The target was a CAP domain-containing protein from Streptomycetaceae, or possibly one domain of it: MAPKASAAPASGAVAEVLALVNQERAAVGCPALTLNAKLTAAAQSHSQDMAAHADMSHTGSDGSDPGQRITRAGYTWSTYGENVAYGYSSPAAVMEGWMNSPGHKRNILDCSFKEIGIGYAQPNHYWTQDFGAAR

The starting design was a 93-residue minibinder: MKKKFILRFSSDEEGNLYIVIRDLEDKNNKDGDSSVGLPFPNVKAERLLKRFKGDIEFDSVDEMFDFIYKILEEYDIPYDFDILEHLKKKMKQ

In silico complex, binder last:
């Protein structure tokens, strides 16, 4: 009898992005990432901030960088990375875009990350991935 | 002119230095940049934050890492050369 996986409550889009990330990581021998509620809170808040200001950026409207936002959400990181995008209407589309971009692909395939948070906001489909390893 | 890389000095909650790197891809409006943090444990950021107060732009990975090494040497900040060279090589791919 397989144990029931304990997953954070996630929208269909967040769960699908996580699955696609872990598929790509498995192909290169990286451990699977687990969804983290604090990283997800940071990622979701950032997607909402970008959507509210129509401004895709790693700099929040308050001037924050991703490390500051992740810390503010209560995640004590030893490493982090962040990917953002907008205008992709599906998880498959945003993952394809990120995997065709060297910098974004590098974050997704960095075996040193252990956890991920994923955000998605309307209007205009703002996506955030916050990767981390705890201290 | 398009900028390919952004660097900013930042500090964690204990005042320790980390460098924020953004890899600006030359692409459409949809695939923004990526960001990573490069930590320097037990190195206080205050001196660098007083000197460098915003984004520093670079046209290439080589130019950016030349700057990083210069600053780390100037401030006598210890670092693992192999770790930095590994990241540099990955960013050039």
């Amino acid at each position: 009898m397989a144990p029931k996986a304990s997953a954070a409550p996630a929208s269909g889009a967040v769960a699908e992005v996580l699955a696609l990330v872990n598929q790509e990581r498995a192909a290169v021998g990286c451990p699977a990432l687990t969804l983290n509620a604090k990283l997800t809170a940071a990622a979701q808040s950032h997607s909402q901030d970008m959507a509210a200001h129509a401004d895709m950026s790693h700099t929040g409207s308050d001037g924050s960088d991703p490390g500051q936002r992740i810390t503010r959400a209560g995640y004590t990181w030893s490493t982090y990375g962040e990917n953002v995008a907008y205008g992709y209407s599906s998880p498959a589309a945003v993952m394809e875009g990120w995997m065709n971009s060297p910098g974004h692909k590098r974050n997704i395939l960095d075996c040193s990350f252990k956890e991920i948070g994923i955000g998605y906001a309307q209007p205009n489909h703002y996506w955030t991935q916050d990767f981390g390893a705890a201290r | 002119m398009k900028k390919k890389f952004i660097l900013r000095f930042s500090s964690d909650e204990e005042g320790n230095l980390y460098i924020v790197i953004r890899d600006l891809e030359d692409k459409n409006n949809k695939d923004g940049d990526s960001s990573v943090g490069l930590p320097f444990p037990n190195v206080k950021a205050e001196r660098l934050l007083k000197r460098f107060k915003g984004d520093i732009e670079f046209d290439s990975v080589d130019e950016m890492f030349d700057f990083i090494y210069k600053i780390l040497e100037e401030y006598d900040i210890p670092y693992d050369f192999d770790i930095l060279e590994h990241l540099k090589k990955k960013m050039k791919q």

The site centered on an exposed target strand around Tyr80 and Glu82, which paired with the binder's third strand. To one side lay the target's Asp65, Trp77 and a helix running from Pro66 to Arg72. To the other lay its Tyr88 and the helical residues Gly97, Trp98, His104 and Arg106.

Every structure here, and every gain or loss in binding, came from computation, with no experiment to confirm it. Each round modified the best design so far, called the parent.

Round 1 tried S35E in the binder's third strand, where Ser35 rested against the target's His58 and hydrogen-bonded through its backbone to Glu82 and Asn107. Predicted affinity was essentially unchanged, and the parent stayed. The glutamate reached the target's Pro66 and hydrogen-bonded to Tyr80, but lost the Asn107 bond and approached the like-charged Asp65. Gains and costs may have cancelled.

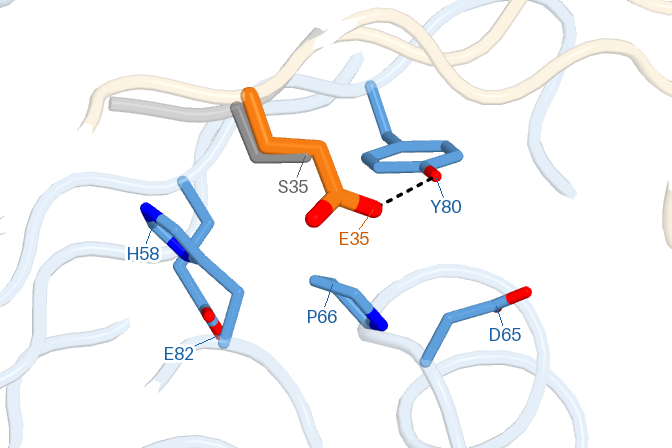
S35E is shown beside the target's His58, Asp65, Pro66, Tyr80 and Glu82, with the old side chain gray, the new one orange and target residues blue. Dashes in these pictures mark polar contacts in a single prediction; the description keeps to bonds found in a majority of the models.

Round 2 made the replacement Y18R in the second strand. Tyr18 hydrogen-bonded to the target's Asp65 and lay against Gly67, Trp77 and Tyr80. Predicted affinity fell sharply, and the replacement was dropped. The complex could not be modelled reliably, so any explanation was tentative, but a charged group may have been ill suited to this partly aromatic patch.

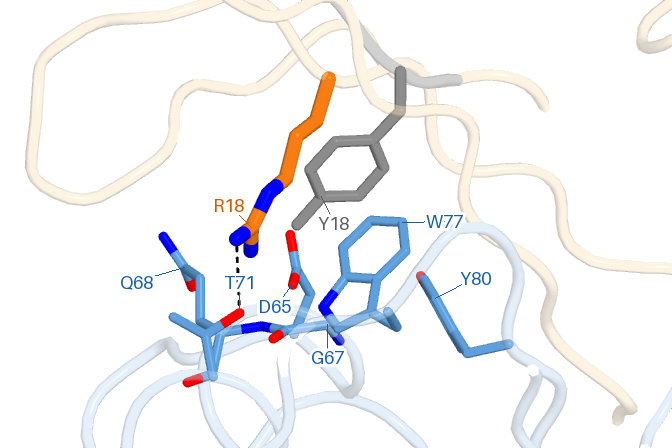
Y18R is shown with the target's Asp65, Gly67, Trp77 and Tyr80.

Round 3 combined E14Q, in a loop, with R22P, in the second strand. Neither original residue touched the target consistently. The pair was computed to be unfavorable and was discarded, with no dependable binding geometry to inspect. Proline lacks the backbone hydrogen needed for strand pairing and might have disturbed the fold, but neither replacement was tested alone.

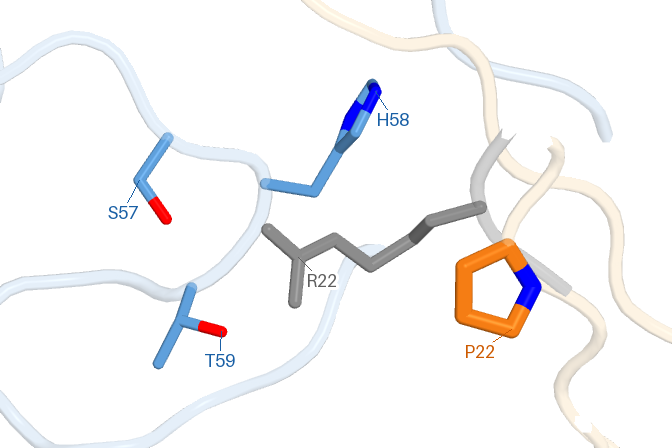
R22P is shown near the target's Ser57, His58 and Thr59.

Round 4 introduced D31L in the loop before the third strand. Asp31 hydrogen-bonded to the target's Tyr88 and sat against that ring and Gly97. Predicted affinity rose, and this design became the parent. Leucine gave up the hydrogen bond, kept both neighbors and added the target's Trp98. A nonpolar side chain probably suited these aromatic surroundings better than a carboxylate, which is costly to strip of water.

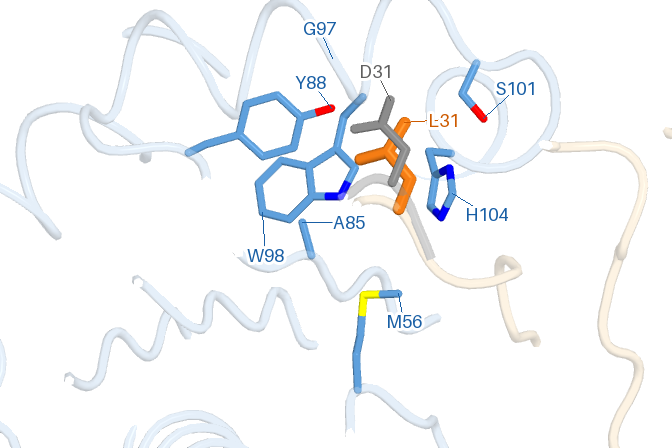
D31L is shown among the target's Tyr88, Gly97, Trp98 and His104.

Round 5 tested S35M, replacing the serine that lay on the target's His58. Predicted affinity was lower, so serine remained. Methionine preserved the backbone bonds and reached the target's Pro66, while the binder's Asp33 lost a hydrogen bond to His58. Since the similarly long glutamate had been tolerated, the trouble may have been lost polarity more than added length.

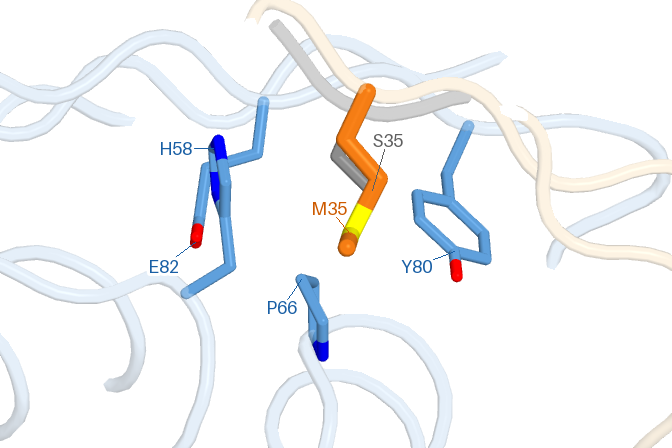
S35M is shown with the target's His58, Pro66, Tyr80 and Glu82.

Round 6 brought D12Q to the first strand, where Asp12 only grazed the target's Arg135. Predicted affinity held level, and the parent was retained. Glutamine brushed the target's Thr71, Trp77 and Arg135 without settling on any, as might be expected at the rim of an interface.

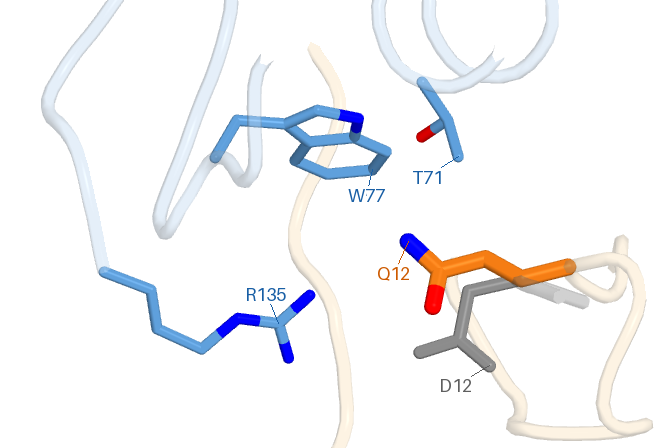
D12Q is shown near the target's Thr71, Trp77 and Arg135.

In round 7 the replacement was S35V, again removing the serine beside the target's His58. It was computed to be unfavorable and was set aside. Valine kept the same contacts, so these did not explain the loss. Like methionine, however, it offered no side-chain hydrogen bond, which suggested a preference for polarity here.

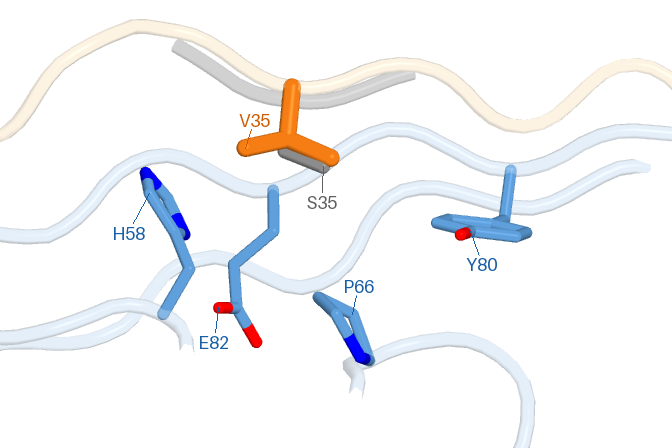
S35V is shown beside the target's His58, Pro66, Tyr80 and Glu82.

Round 8 tried G37E in the third strand, where the backbone of Gly37 hydrogen-bonded to the target's Thr79 and Tyr80. Predicted affinity was far lower, and glycine stayed. No trustworthy arrangement of the two chains emerged. Plausibly the strands paired too closely here to accommodate a long, charged side chain.

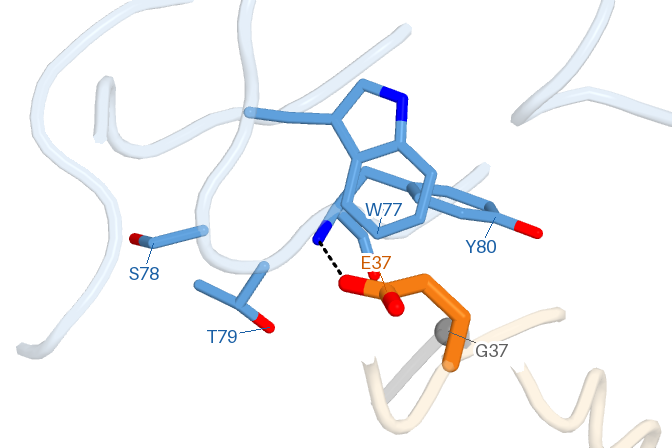
G37E is shown alongside the target's Trp77, Ser78, Thr79 and Tyr80.

Round 9 made the replacement D23W in the second strand, where Asp23 formed a salt bridge with the target's Arg106. Predicted affinity fell, leaving the parent in place. Tryptophan lay against the target's Gly103 and Arg106, but the added surface apparently did not repay the loss of the charge pair.

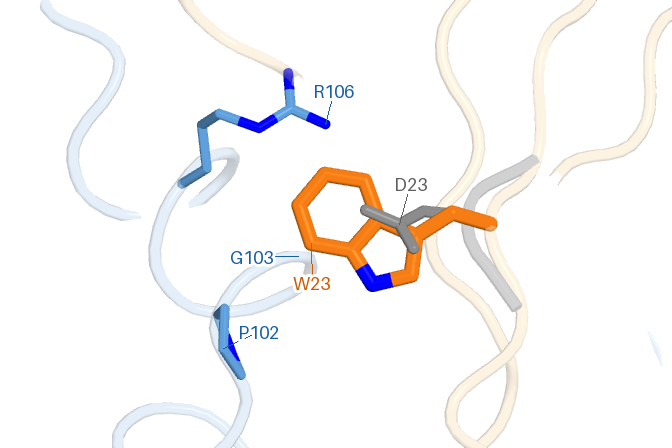
D23W is shown with the target's Pro102, Gly103 and Arg106.

Round 10 tested Y18M. In this parent, Tyr18 hydrogen-bonded to the target's Asp65 and the backbone of Gln68, and touched Trp77 and Tyr80. Predicted affinity rose substantially, giving a new parent. Methionine surrendered both hydrogen bonds and nestled against the target's Gly67, Gln68 and Trp77. Nearby, the binder's Ser10 and Ser11 gained hydrogen bonds to Gln68, and its Glu13 formed a salt bridge with Arg72.

A slimmer side chain may have let this edge of the binder settle against the target helix. Arginine was flexible too, so methionine's nonpolar character probably mattered as well.

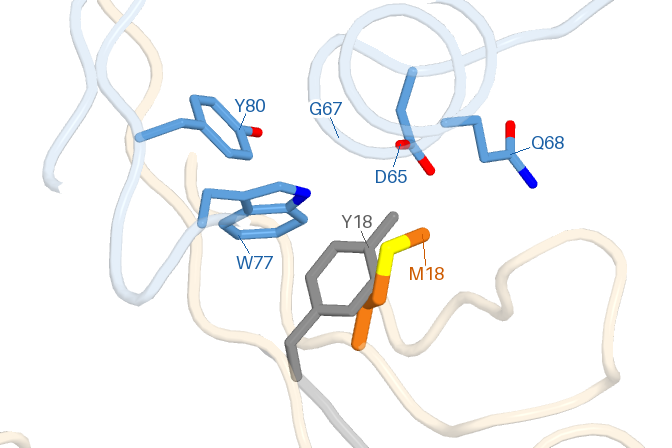
Y18M is shown with the target's Asp65, Gly67, Gln68, Trp77 and Tyr80.

Round 11 paired E13T with M91L. Glu13, in a loop, held the salt bridge to the target's Arg72, while Met91, in the third helix, scarcely reached Arg106. Together they lowered predicted affinity, and the pair was rejected. Threonine only skimmed the target's Thr71, and leucine stayed marginal at Arg106. The missing salt bridge was one possible cause, though this round could not establish it.

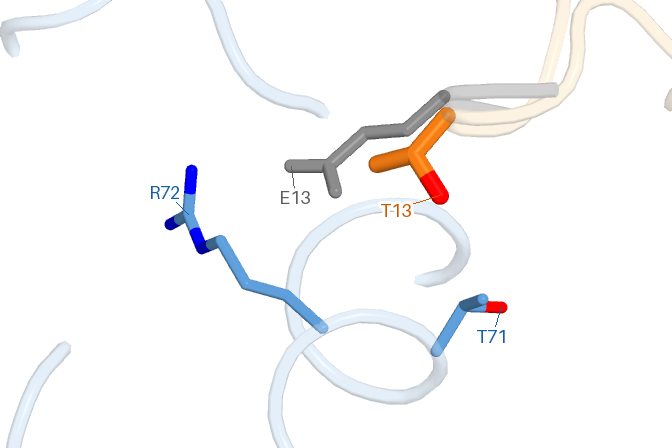
E13T is shown near the target's Thr71 and Arg72.

Round 12 combined S11A with M91L. Ser11, in the first strand, bonded through its backbone to the target's Gln68, and Met91 again just brushed Arg106. Predicted affinity was higher, and both replacements were carried forward. Their own contacts were unchanged, although the binder's Leu31 now touched the target's His104. The contacts gave no clear explanation, and neither replacement could be credited alone.

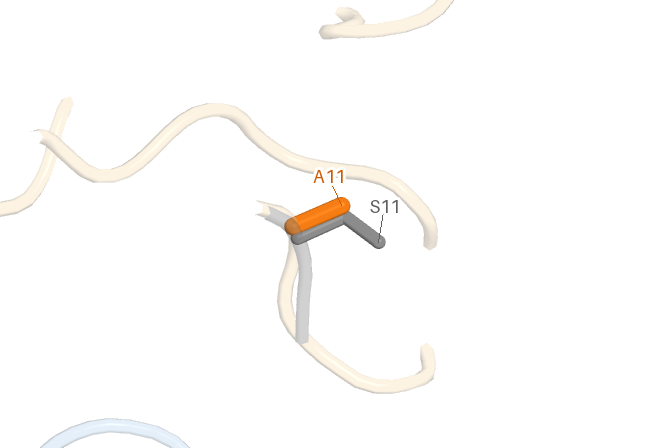
S11A is shown with no target residue near enough to be drawn.

Round 13 introduced P39A in the third strand, where Pro39 leaned on the target's Trp77 and Ser78. The replacement was computed to be favorable and joined the parent. Alanine kept both contacts and added a backbone-to-backbone hydrogen bond with the target's Ser78. Unlike proline, it has an amide hydrogen to donate, which probably allowed the strand pairing to extend.

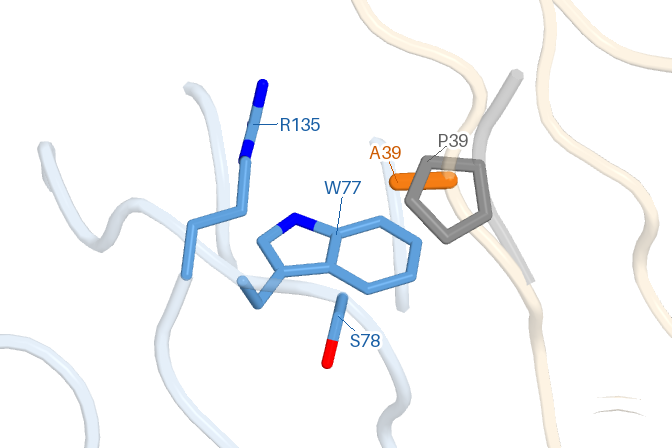
P39A is shown beside the target's Trp77, Ser78 and Arg135.

Round 14 tried V20A with L91Y. Val20, in the second strand, rested on the target's Asp65, and Leu91 made only glancing contact with Arg106. Predicted affinity fell, and neither was kept. Alanine lost the Asp65 contact and barely reached the target's Tyr80, while tyrosine settled against Arg106. The smaller residue may have left a gap, but the two effects could not be separated.

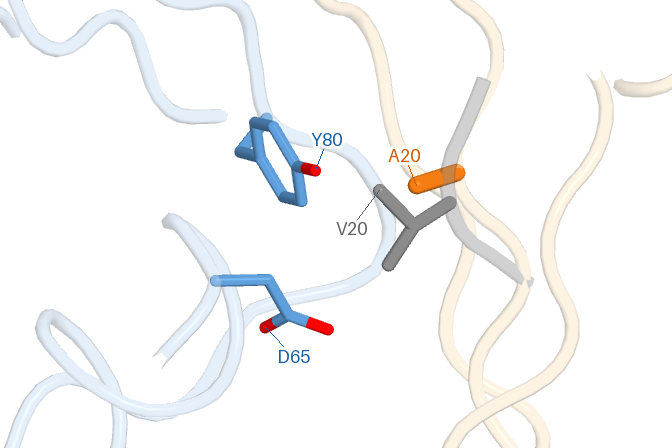
V20A is shown near the target's Asp65 and Tyr80.

Round 15 tested E13P, removing the glutamate that lay against the target's Arg72 and paired with its charge. The replacement was computed to be roughly neutral, and Glu13 stayed. Proline rested on the target's Thr71 instead. The salt bridge therefore seemed dispensable, perhaps because proline offered packing and loop rigidity that threonine had not.

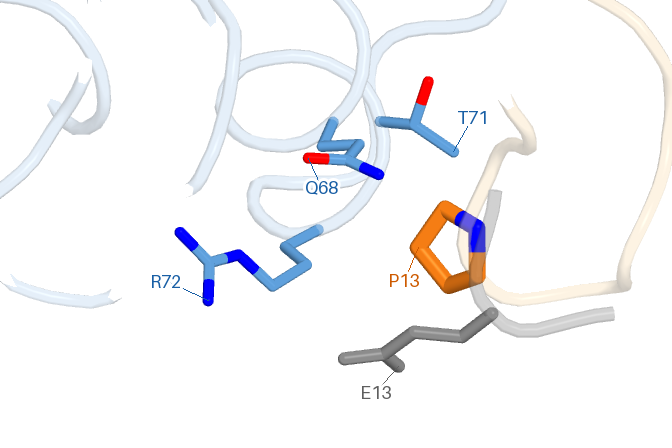
E13P is shown with the target's Gln68, Thr71 and Arg72.

Round 16 made the replacement L31V. Leu31 lay against the target's Tyr88 and Gly97, with a backbone hydrogen bond to His104. Predicted affinity hardly moved, so leucine was retained. Valine preserved these contacts and also nestled against the target's Trp98 and His104. Nonpolar character apparently mattered more here than exact shape.

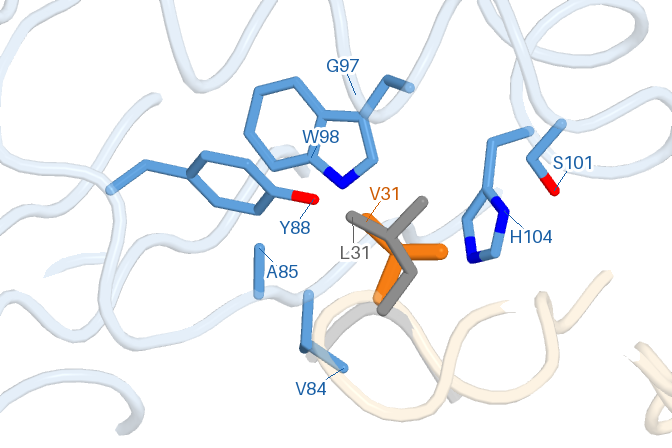
L31V is shown among the target's Tyr88, Gly97, Trp98 and His104.

Round 17 tried Q93R at the binder's C-terminus, where Gln93 touched the target's Arg106 and hydrogen-bonded to it through the backbone. Predicted affinity was about the same, and the parent stood. The new arginine made only faint contact with Arg106, suggesting that this chain end contributed little.

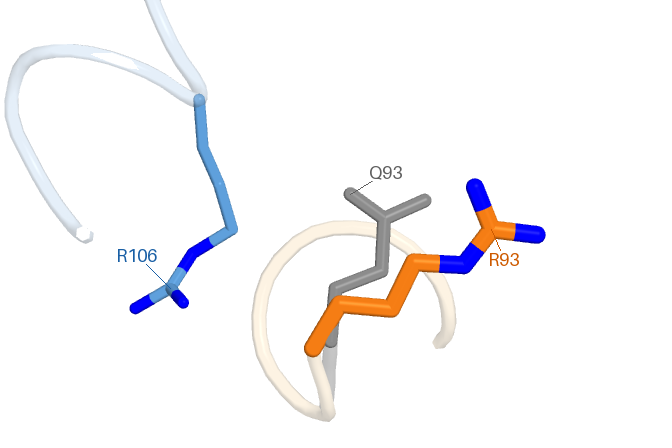
Q93R is shown near the target's Arg106.

Round 18 tested E25N in a loop, where Glu25 formed a salt bridge with the target's Arg106. There was no appreciable change in predicted affinity, and the replacement was not adopted. Asparagine made no lasting target contact. The binder's Asp23 also paired with Arg106, which may have made the second carboxylate redundant.

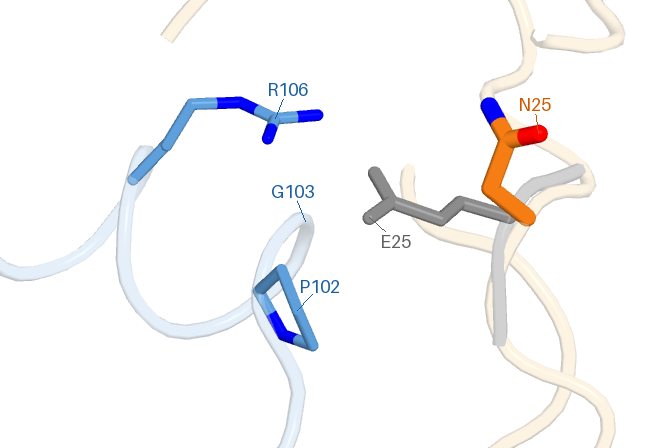
E25N is shown with the target's Pro102, Gly103 and Arg106.

The best design overall came from round 13 and carried S11A, Y18M, D31L, P39A and M91L: MKKKFILRFSADEEGNLMIVIRDLEDKNNKLGDSSVGLAFPNVKAERLLKRFKGDIEFDSVDEMFDFIYKILEEYDIPYDFDILEHLKKKLKQ

Its predicted affinity was far higher than that of the starting design, and its interface was modelled with confidence.

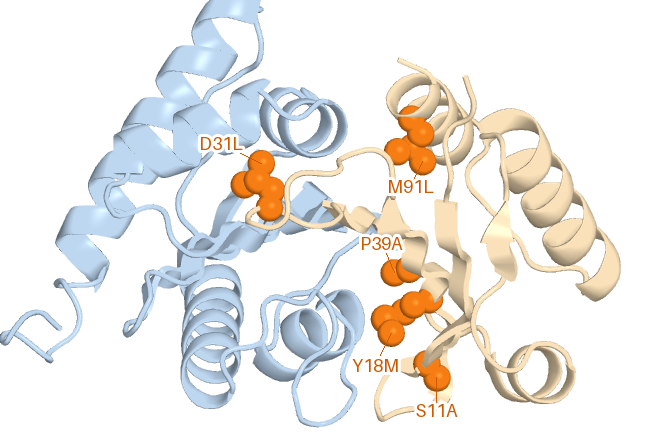
The final complex is shown with the target pale blue, the binder pale orange and the side chains that differ from the start as orange spheres.

Taken together, the predictions favored a binder strand paired with the target's Ser78, Tyr80 and Glu82. Along it, they favored a polar residue such as serine at binder position 35, glycine at 37, and a residue able to donate a backbone hydrogen bond, such as alanine, at 39.

On either side, they favored nonpolar side chains: methionine at position 18, against the target's Gly67, Gln68 and Trp77, and leucine or valine at 31, against its Tyr88 and Gly97. Among the salt bridges, the one from the binder's Asp23 to the target's Arg106 looked worth keeping, while those from Glu13 and Glu25 appeared replaceable. Alanine at 11 and leucine at 91 were supported only as a pair.

The choices computed to be most unfavorable were arginine at binder position 18 and glutamate at 37. The predictions also argued against methionine or valine at 35, tryptophan at 23, and a return to aspartate at 31 or proline at 39.